# Changing a minibinder against MobC, variant by variant

The target was the plasmid mobilization relaxosome protein MobC from Helicobacter.

Target sequence: MMKWVKRKLCYLSLDEYAKLKQSAQQNFRGSVAKELKFHALNFIYKVKIPDTQETQSLNETRAELHKIGSNINQIAKAYNTQLKPNVDDKLLTTLHNLREKIDELSLAISTLLSNKRRLV

Starting binder: MDERLERQFEAFRRYLARVGRRAARSREPGAPAVLRLAERYSRRYREILRAYREAGSSREALERYMDLLQSQVDFLIEFIRINQAAARQ

Predicted complex (target, then binder):
């Protein structure tokens, strides 16, 4: 739960405001306040908070990761249910390694997305 | 082979293209690396997909399918590593 301490007023030149507004259109639906907070928090925490475009990209990547995991599970099921006596150990090892990497990537994406909660 | 799998493979190819277009428009310091990554894996993925479609046996098709999955995972590993490095700036 966020606890606010102070609200500050600052003045910008027309050119400075226009540039921030343009940047905020790309990332925060035109909110200059969110654009300023985004940059200030990145400076304070030394951890990049994903903007709107990065958040969308990470969510798309998570969706692709889910599809890959589903494909791996389908192959694993096909081999288990067919009771093949000559199941390729290399194939099973590859499927296992891919599954472990998918789990690691899923955690990494969740961590990157959690940085966005600092803007709330 | 499986028409559903074909659609999923083409969807990933289109995802790679979207990543590349986004990187080409980005001013982030890591964007050139992401663009090169997306271009490299787009070529590799397309080559493997062609080999999958030309497979002469069910076993060969399965091996190419595993190559496609490996290529997808290898790309995502490198892509996420770039995002993790950017997050620590």
């Amino acid at each position: 739960m966020m606890k606010w301490v102070k609200r500050k007023l600052c003045y910008l030149s027309l050119d400075e405001y226009a540039k921030l507004k343009q940047s905020a259109q790309q990332n925060f639906r035109g909110s200059v306040a969110k654009e300023l907070k985004f940059h200030a928090l990145n400076f304070i925490y030394k951890v990049k908070i994903p903007d709107t475009q990065e958040t969308q990209s990470l969510n798309e990547t998570r969706a692709e990761l889910h599809k890959i995991g589903s494909n791996i599970n389908q192959i694993a099921k096909a081999y288990n249910t067919q009771l093949k006596p000559n199941v390729d150990d290399k194939l099973l090892t590859t499927l296992h390694n891919l599954r472990e990497k998918i789990d690691e990537l899923s955690l990494a994406i969740s961590t990157l997305l959690s940085n966005k909660r600092r803007l709330v | 082979m499986d028409e559903r799998l074909e659609r999923q493979f083409e969807a990933f190819r289109r995802y790679l293209a979207r990543v590349g277009r986004r990187a080409a428009r980005s001013r982030e310091p890591g964007a050139p690396a992401v663009l090169r990554l997306a271009e490299r894996y787009s070529r590799r993925y397309r080559e493997i997909l062609r080999a999958y479609r030309e497979a002469g046996s069910s076993r060969e098709a399965l091996e190419r399918y595993m190559d496609l999955l490996q290529s997808q995972v290898d790309f995502l590993i490198e892509f996420i590593r770039i995002n993790q490095a950017a997050a620590r700036q």

Every structure here was predicted and every binding outcome inferred from those predictions, with nothing measured.

## 1. R22V/V73T

R22V/V73T was likely a major setback relative to the starting design, the first incumbent. The binder's R22, on helix 1, had touched target S57 and formed a salt bridge with E60, while its V73, on helix 3, had rested against target L98. The variant could not be placed reliably, so its contacts were unknown. Removing a charge pair and putting a hydroxyl beside a leucine were both plausible costs.

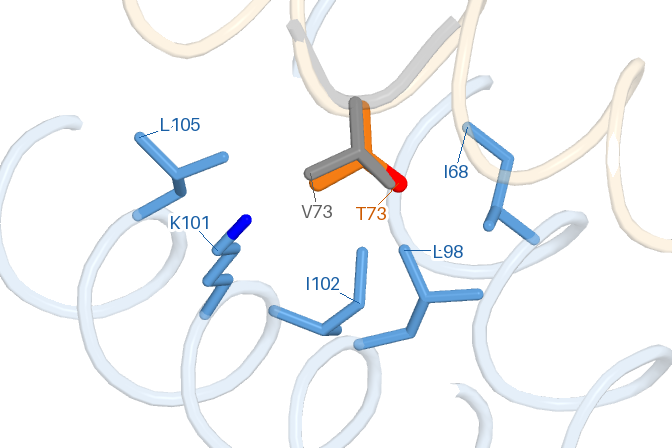
V73T near target I68, L98, K101, I102 and L105, with the old side chain in gray, the new one in orange and target residues in blue. Here and below, any dashes link polar atoms that lie close in one sampled model; the text counts only contacts that most of the models share.

## 2. F12L/R59W

Against MobC, F12L/R59W made for a much worse predicted binder. The binder's F12 had lain against target E64, but the smaller leucine found no consistent partner. At binder position 59, a salt bridge to target D88 gave way to tryptophan contacts with L58, I109, L112 and L113. Those came with a different binding pose, so they were no simple addition to the old interface.

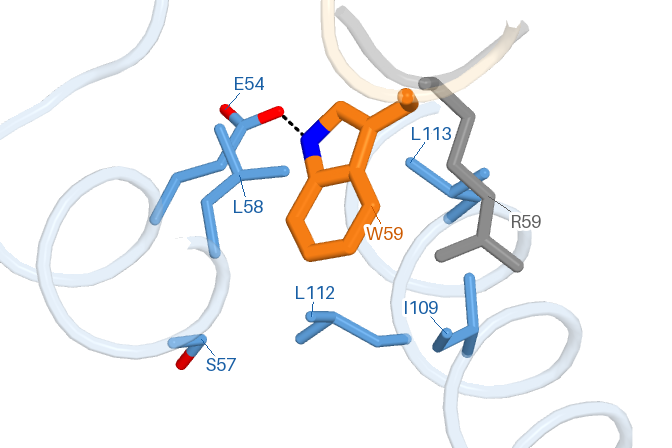
R59W near target L58, I109, L112 and L113, with the old binder laid onto the new pose.

## 3. Q84I/Q89E

After Q84I/Q89E, the complex was expected to form less readily. Binder position 84 traded target L112 for K48, E54 and L58, and the terminal residue lost a faint contact with target K46. Helix 3 gained some packing, but on helix 1, Y15 lost its packing with target E60 and T61, and R18 its salt bridge to E60. Those losses may have outweighed the gains.

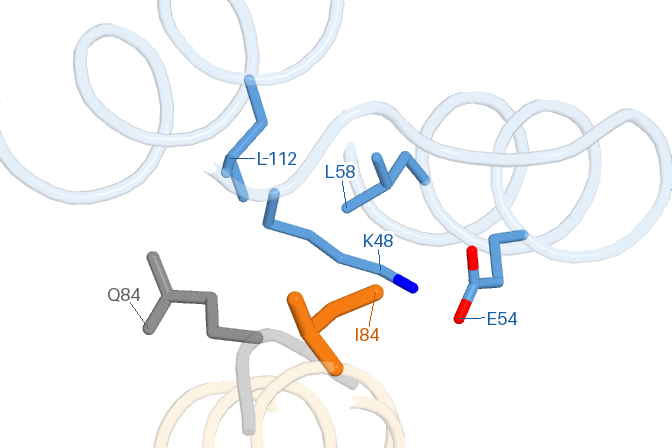
Q84I near target K48, E54, L58 and L112, with the old binder laid onto the new pose.

## 4. R59D/N83D

With R59D/N83D, the modelled complex seemed more loosely bound. Reversing the charge at binder position 59 removed the salt bridge to target D88. Farther along helix 3, N83 had only grazed target L58 and L112. Its replacement paired with target K48 but also sat near E54, where repulsion may have offset the benefit.

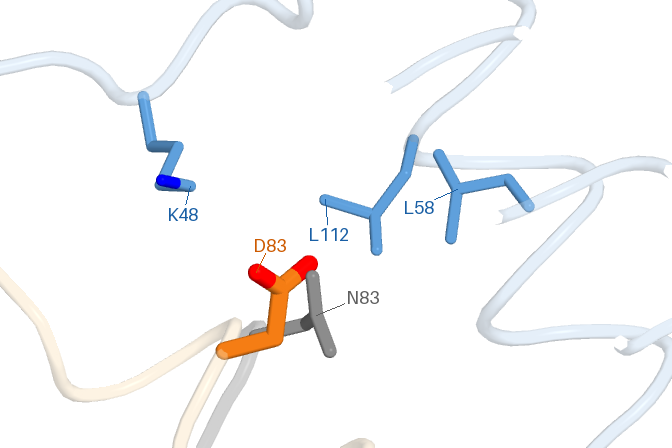
N83D beside target K48, L58 and L112.

## 5. Q8R/Y65A

With Q8R/Y65A in place, MobC was predicted to be engaged worse than by the incumbent. Arginine at binder position 8 kept the hydrogen bond to target N71, leaned against that residue and also bonded to S70. Alanine at binder position 65 still reached target I75, but offered much less surface than a ring. That lost bulk may have mattered, as may the loss of a backbone hydrogen bond between binder A87 and target K48.

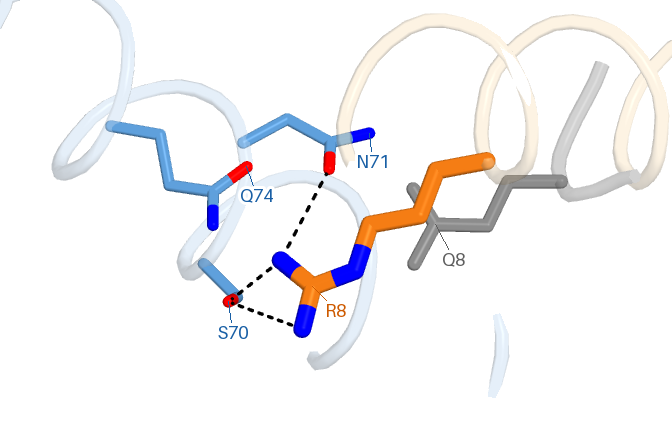
Q8R beside target S70, N71 and Q74.

## 6. Y15A/A87R

Y15A/A87R was worth a look, because it sharply impaired predicted binding. The binder's Y15 had spread across target E60, T61 and E64 and hydrogen-bonded to T61; alanine kept none of this. Binder position 87 exchanged its backbone bond to target K48 for salt bridges with D51 and E54. The pose shifted, and the binder's R18 and R22 both lost their bridges to target E60, suggesting that the new charge pairs could not replace helix 1's grip.

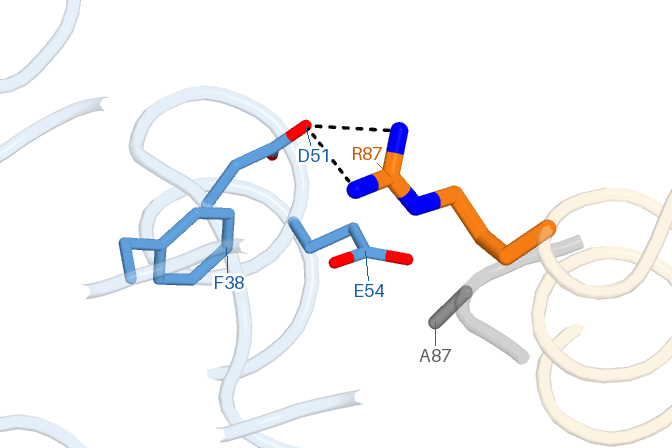
A87R near target F38, D51 and E54, with the old binder laid onto the new pose.

## 7. M66F/L76K

M66F/L76K was likely a large step backward. Both helix 3 positions had faced hydrophobic surface, M66 at target L91, T94 and L95, and L76 at target L65. No trustworthy arrangement of the new complex emerged. Burying a lysine's charge is generally costly, which made L76K a suspect, though an unproven one.

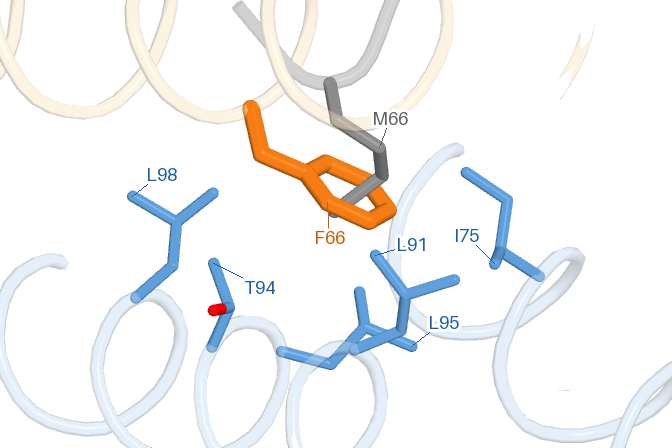
M66F with target I75, L91, T94, L95 and L98.

## 8. M66F/Q72N

M66F/Q72N made for a worse binder in the predictions. Phenylalanine kept methionine's partners and added target I75, while the shortened amide at binder position 72 still met target I68. The contacts did not explain the decline. It was milder than in variant 7, which shared M66F, hinting that L76K was more damaging than Q72N.

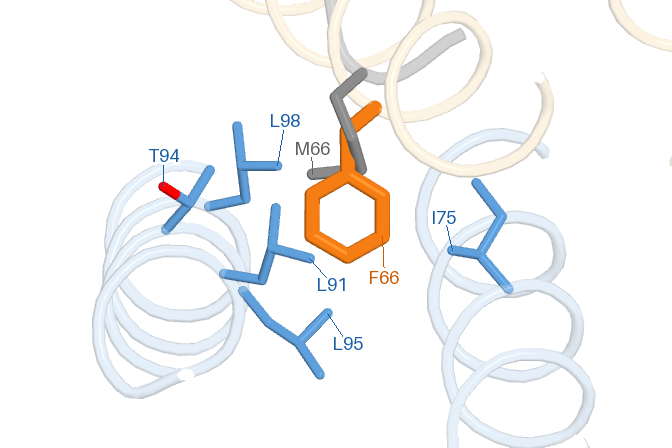
M66F beside target I75, L91, T94, L95 and L98.

## 9. L5V/M66A

Once the binder carried L5V/M66A, its complex was predicted to form less readily. Binder position 5 lost its light touch on target N71 and Q74, and A66 only skimmed the patch around target L91 and L95 that methionine had covered. Despite some new contacts elsewhere, the binder's F12 and Y15 lost packing too. Alanine was probably too short for this site.

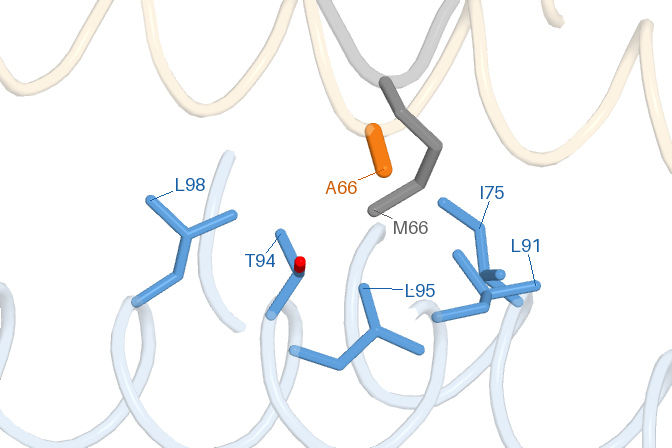
M66A facing target I75, L91, T94, L95 and L98.

## 10. Y15W/L69E

With Y15W/L69E, the computed complex seemed far more loosely bound. Tryptophan kept only target E64 among tyrosine's partners, giving up the hydrogen bond to T61. The binder's L69 had sat loosely among target I68, N71, I72, I75 and L98. Glutamate there hydrogen-bonded to N71, probably poor compensation for bringing a charge into such greasy surroundings. Salt bridges from binder R18 and E28 also disappeared.

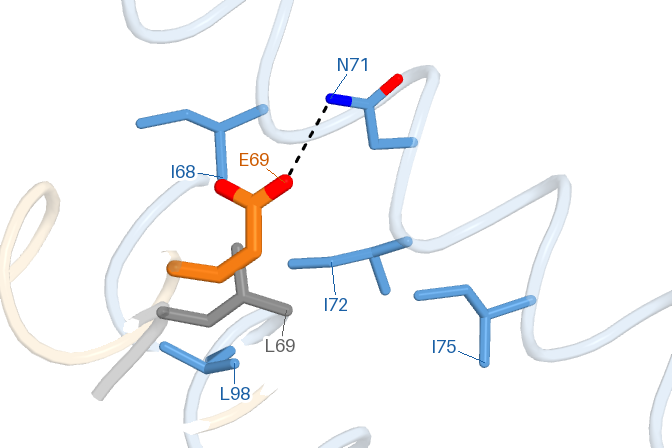
L69E among target I68, N71, I72, I75 and L98.

## 11. R22Q/L76N

With R22Q/L76N in place, modelled engagement of MobC was much worse than the incumbent's. Neutral glutamine could not keep the salt bridge to target E60, and binder position 76, now polar, met target T61 instead of L65. The binder's F12 and Y15 again lost packing. Either change could have unsettled this part of the interface.

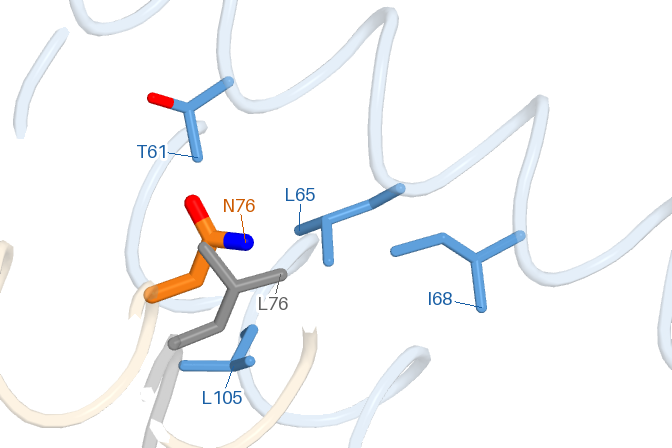
L76N near target T61, L65, I68 and L105.

## 12. Q8N/Y65F

Q8N/Y65F deserved a look, because it improved predicted binding. The shorter amide at binder position 8 preserved the hydrogen bond to target N71 and added contact with K67. Phenylalanine at binder position 65 kept target I75 and picked up N71, while binder L5 settled against target N71 and Q74. Trimming both side chains while retaining the amide and the ring may have allowed a closer fit. Neither change was isolated, and both were carried forward in the new incumbent.

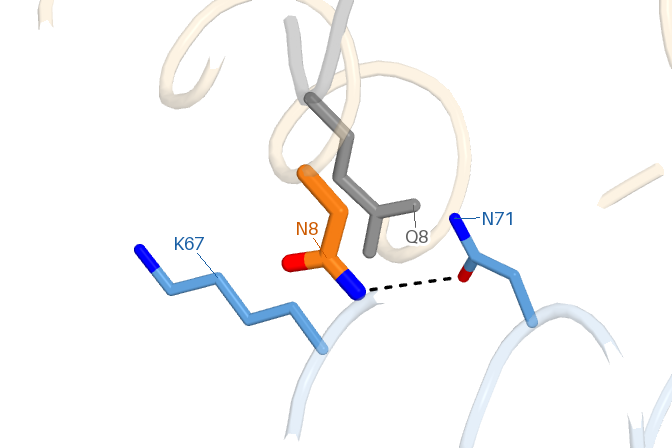
Q8N beside target K67 and N71.

## 13. N8K/L76F

N8K/L76F was likely a serious setback. Lysine still hydrogen-bonded to target N71 but gave up K67. Phenylalanine reached beyond target L65 to T61, E64 and I68, while the binder's F12 lost its own contact with E64. The larger ring may have crowded helix 1, even as it touched more of the target.

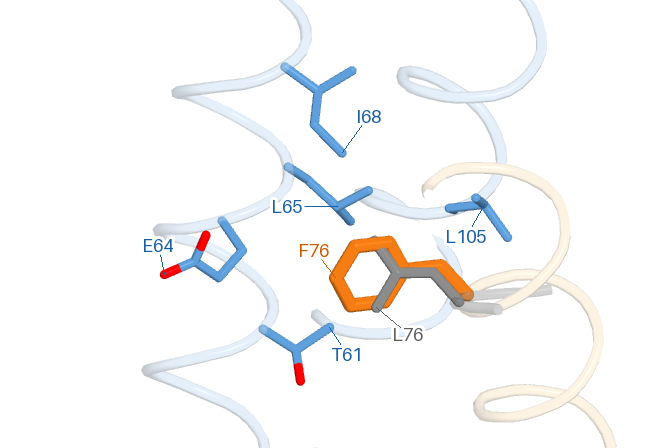
L76F among target T61, E64, L65, I68 and L105.

## 14. V19T/Q70A

Against the target, V19T/Q70A made for a far poorer binder as modelled. Binder position 19, on helix 1, had no consistent target contact before or after. On helix 3, Q70 had brushed target T94 and L98, and alanine brushed only L98. Binder L5 also slipped from target Q74, and binder N8 from K67. These modest differences hardly explained so large a drop; an effect on the binder's own fold was possible.

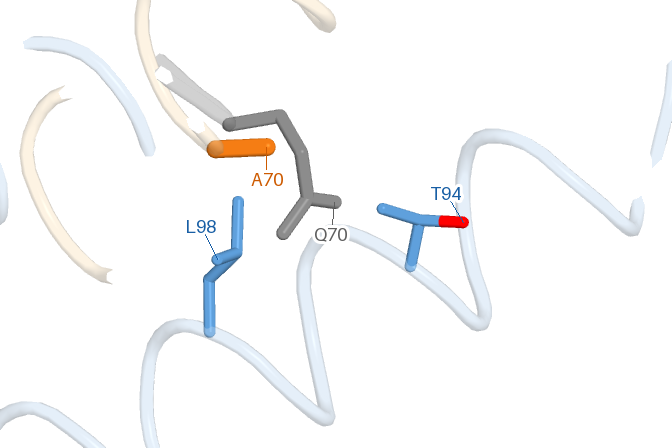
Q70A near target T94 and L98.

## 15. L5D/S58L

After L5D/S58L, the complex was expected to form more readily. Aspartate at binder position 5 stayed against target N71 but let go of Q74. The binder's S58 had lacked a regular partner, whereas leucine there reached target L83, and binder L69 gained packing with target L98. Extending the hydrophobic face of helix 3 was a plausible explanation, though L5D may have contributed too. This variant became the incumbent, retaining Q8N/Y65F.

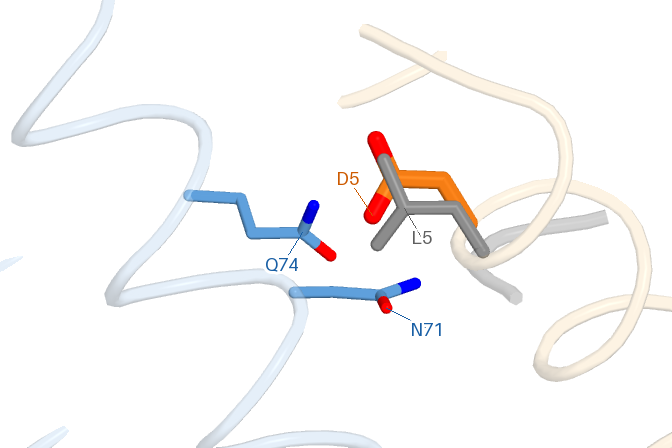
L5D beside target N71 and Q74.

## 16. E28R/Q70A

With E28R/Q70A, the predicted complex seemed much more loosely bound. The binder's loop residue E28 had paired with target K48 while sitting near the like-charged E54. Arginine instead bridged to target D51 and E54 and hydrogen-bonded to Q53, but binder Y15 lost packing and R18 lost its salt bridge. The loop's new partners may have drawn helix 1 out of position. Q70A left its faint contact with target L98 intact, yet could not be ruled out.

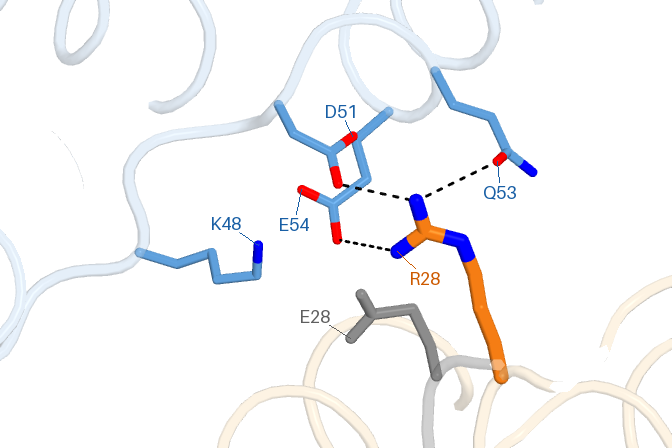
E28R near target K48, D51, Q53 and E54.

## 17. M66A/Q70A

With M66A/Q70A in place, the target was computed to be engaged less well than by the incumbent. Alanine at binder position 66 again made only glancing contact with target L91, T94 and L95, and position 70 still grazed L98. The binder's R59 and L62 found new partners, but its N8 and F12 lost theirs. As in variant 9, shrinking M66 coincided with a weaker hold by helix 1 in the model.

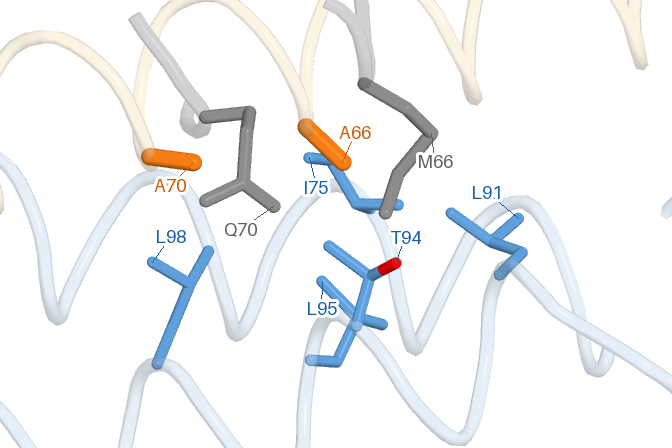
M66A/Q70A facing target I75, L91, T94, L95 and L98.

## 18. Y45N/Q70A

Y45N/Q70A merited a look, because it greatly weakened predicted binding. Binder position 45, on helix 2, had no lasting target contact in either form, and position 70 kept its slight touch on target L98. Even so, the binder's N8, F12 and Y15 each lost packing. Y45 may have supported the helical bundle. However, every variant containing Q70A fared worse and none tested it alone, so the cause stayed open.

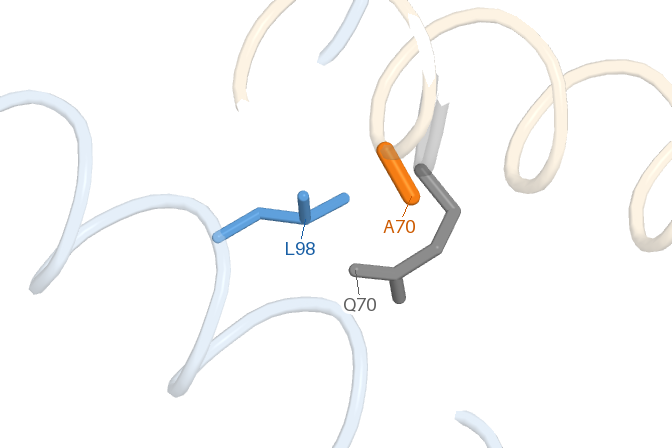
Q70A beside target L98.

## The resulting design

The best design was variant 15, which carried L5D/Q8N/S58L/Y65F. It was predicted to bind far better than the start, with a confidently modelled interface.

Final binder: MDERDERNFEAFRRYLARVGRRAARSREPGAPAVLRLAERYSRRYREILRAYREAGSLREALERFMDLLQSQVDFLIEFIRINQAAARQ

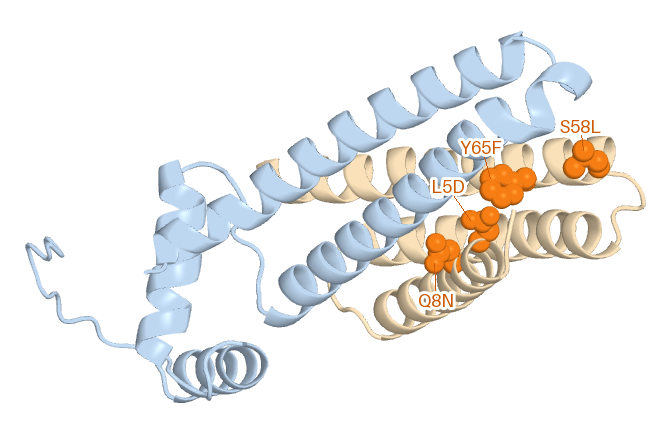
The whole final complex, with MobC in pale blue, the binder in pale orange and the side chains that differ from the start as orange spheres.

## What MobC wants from a binder

The predictions favored a long hydrophobic stripe on binder helix 3. At one end, L58, L62 and F65 covered target L83 and I75. In the middle, M66, L69 and V73 met the surface around target L91, L95 and L98. Farther along, L76, I77 and I80 met target L65, L105 and I109. Changes came in pairs, so individual preferences remain inferences, but they pointed to leucine at binder positions 58 and 76, an aromatic ring at 65 and flexible methionine at 66.

On binder helix 1, the models favored a short amide at 8 for target K67 and N71, phenylalanine at 12 against E64, tyrosine at 15 to hydrogen-bond with T61, and arginines at 18 and 22 for E60. The best design also kept R59 near target N86, and held target K48 through its own E28 and the backbone of A87.

The predictions disfavored variants that put polar or charged side chains at binder positions 69, 73 or 76, enlarged 76, or replaced M66, F12 or Y15. They also argued for caution at V19, Y45 and Q70, despite those residues' scant contact with MobC. New salt bridges at the edge did not rescue variants in which helix 1 lost its contacts around target E60, T61 and E64.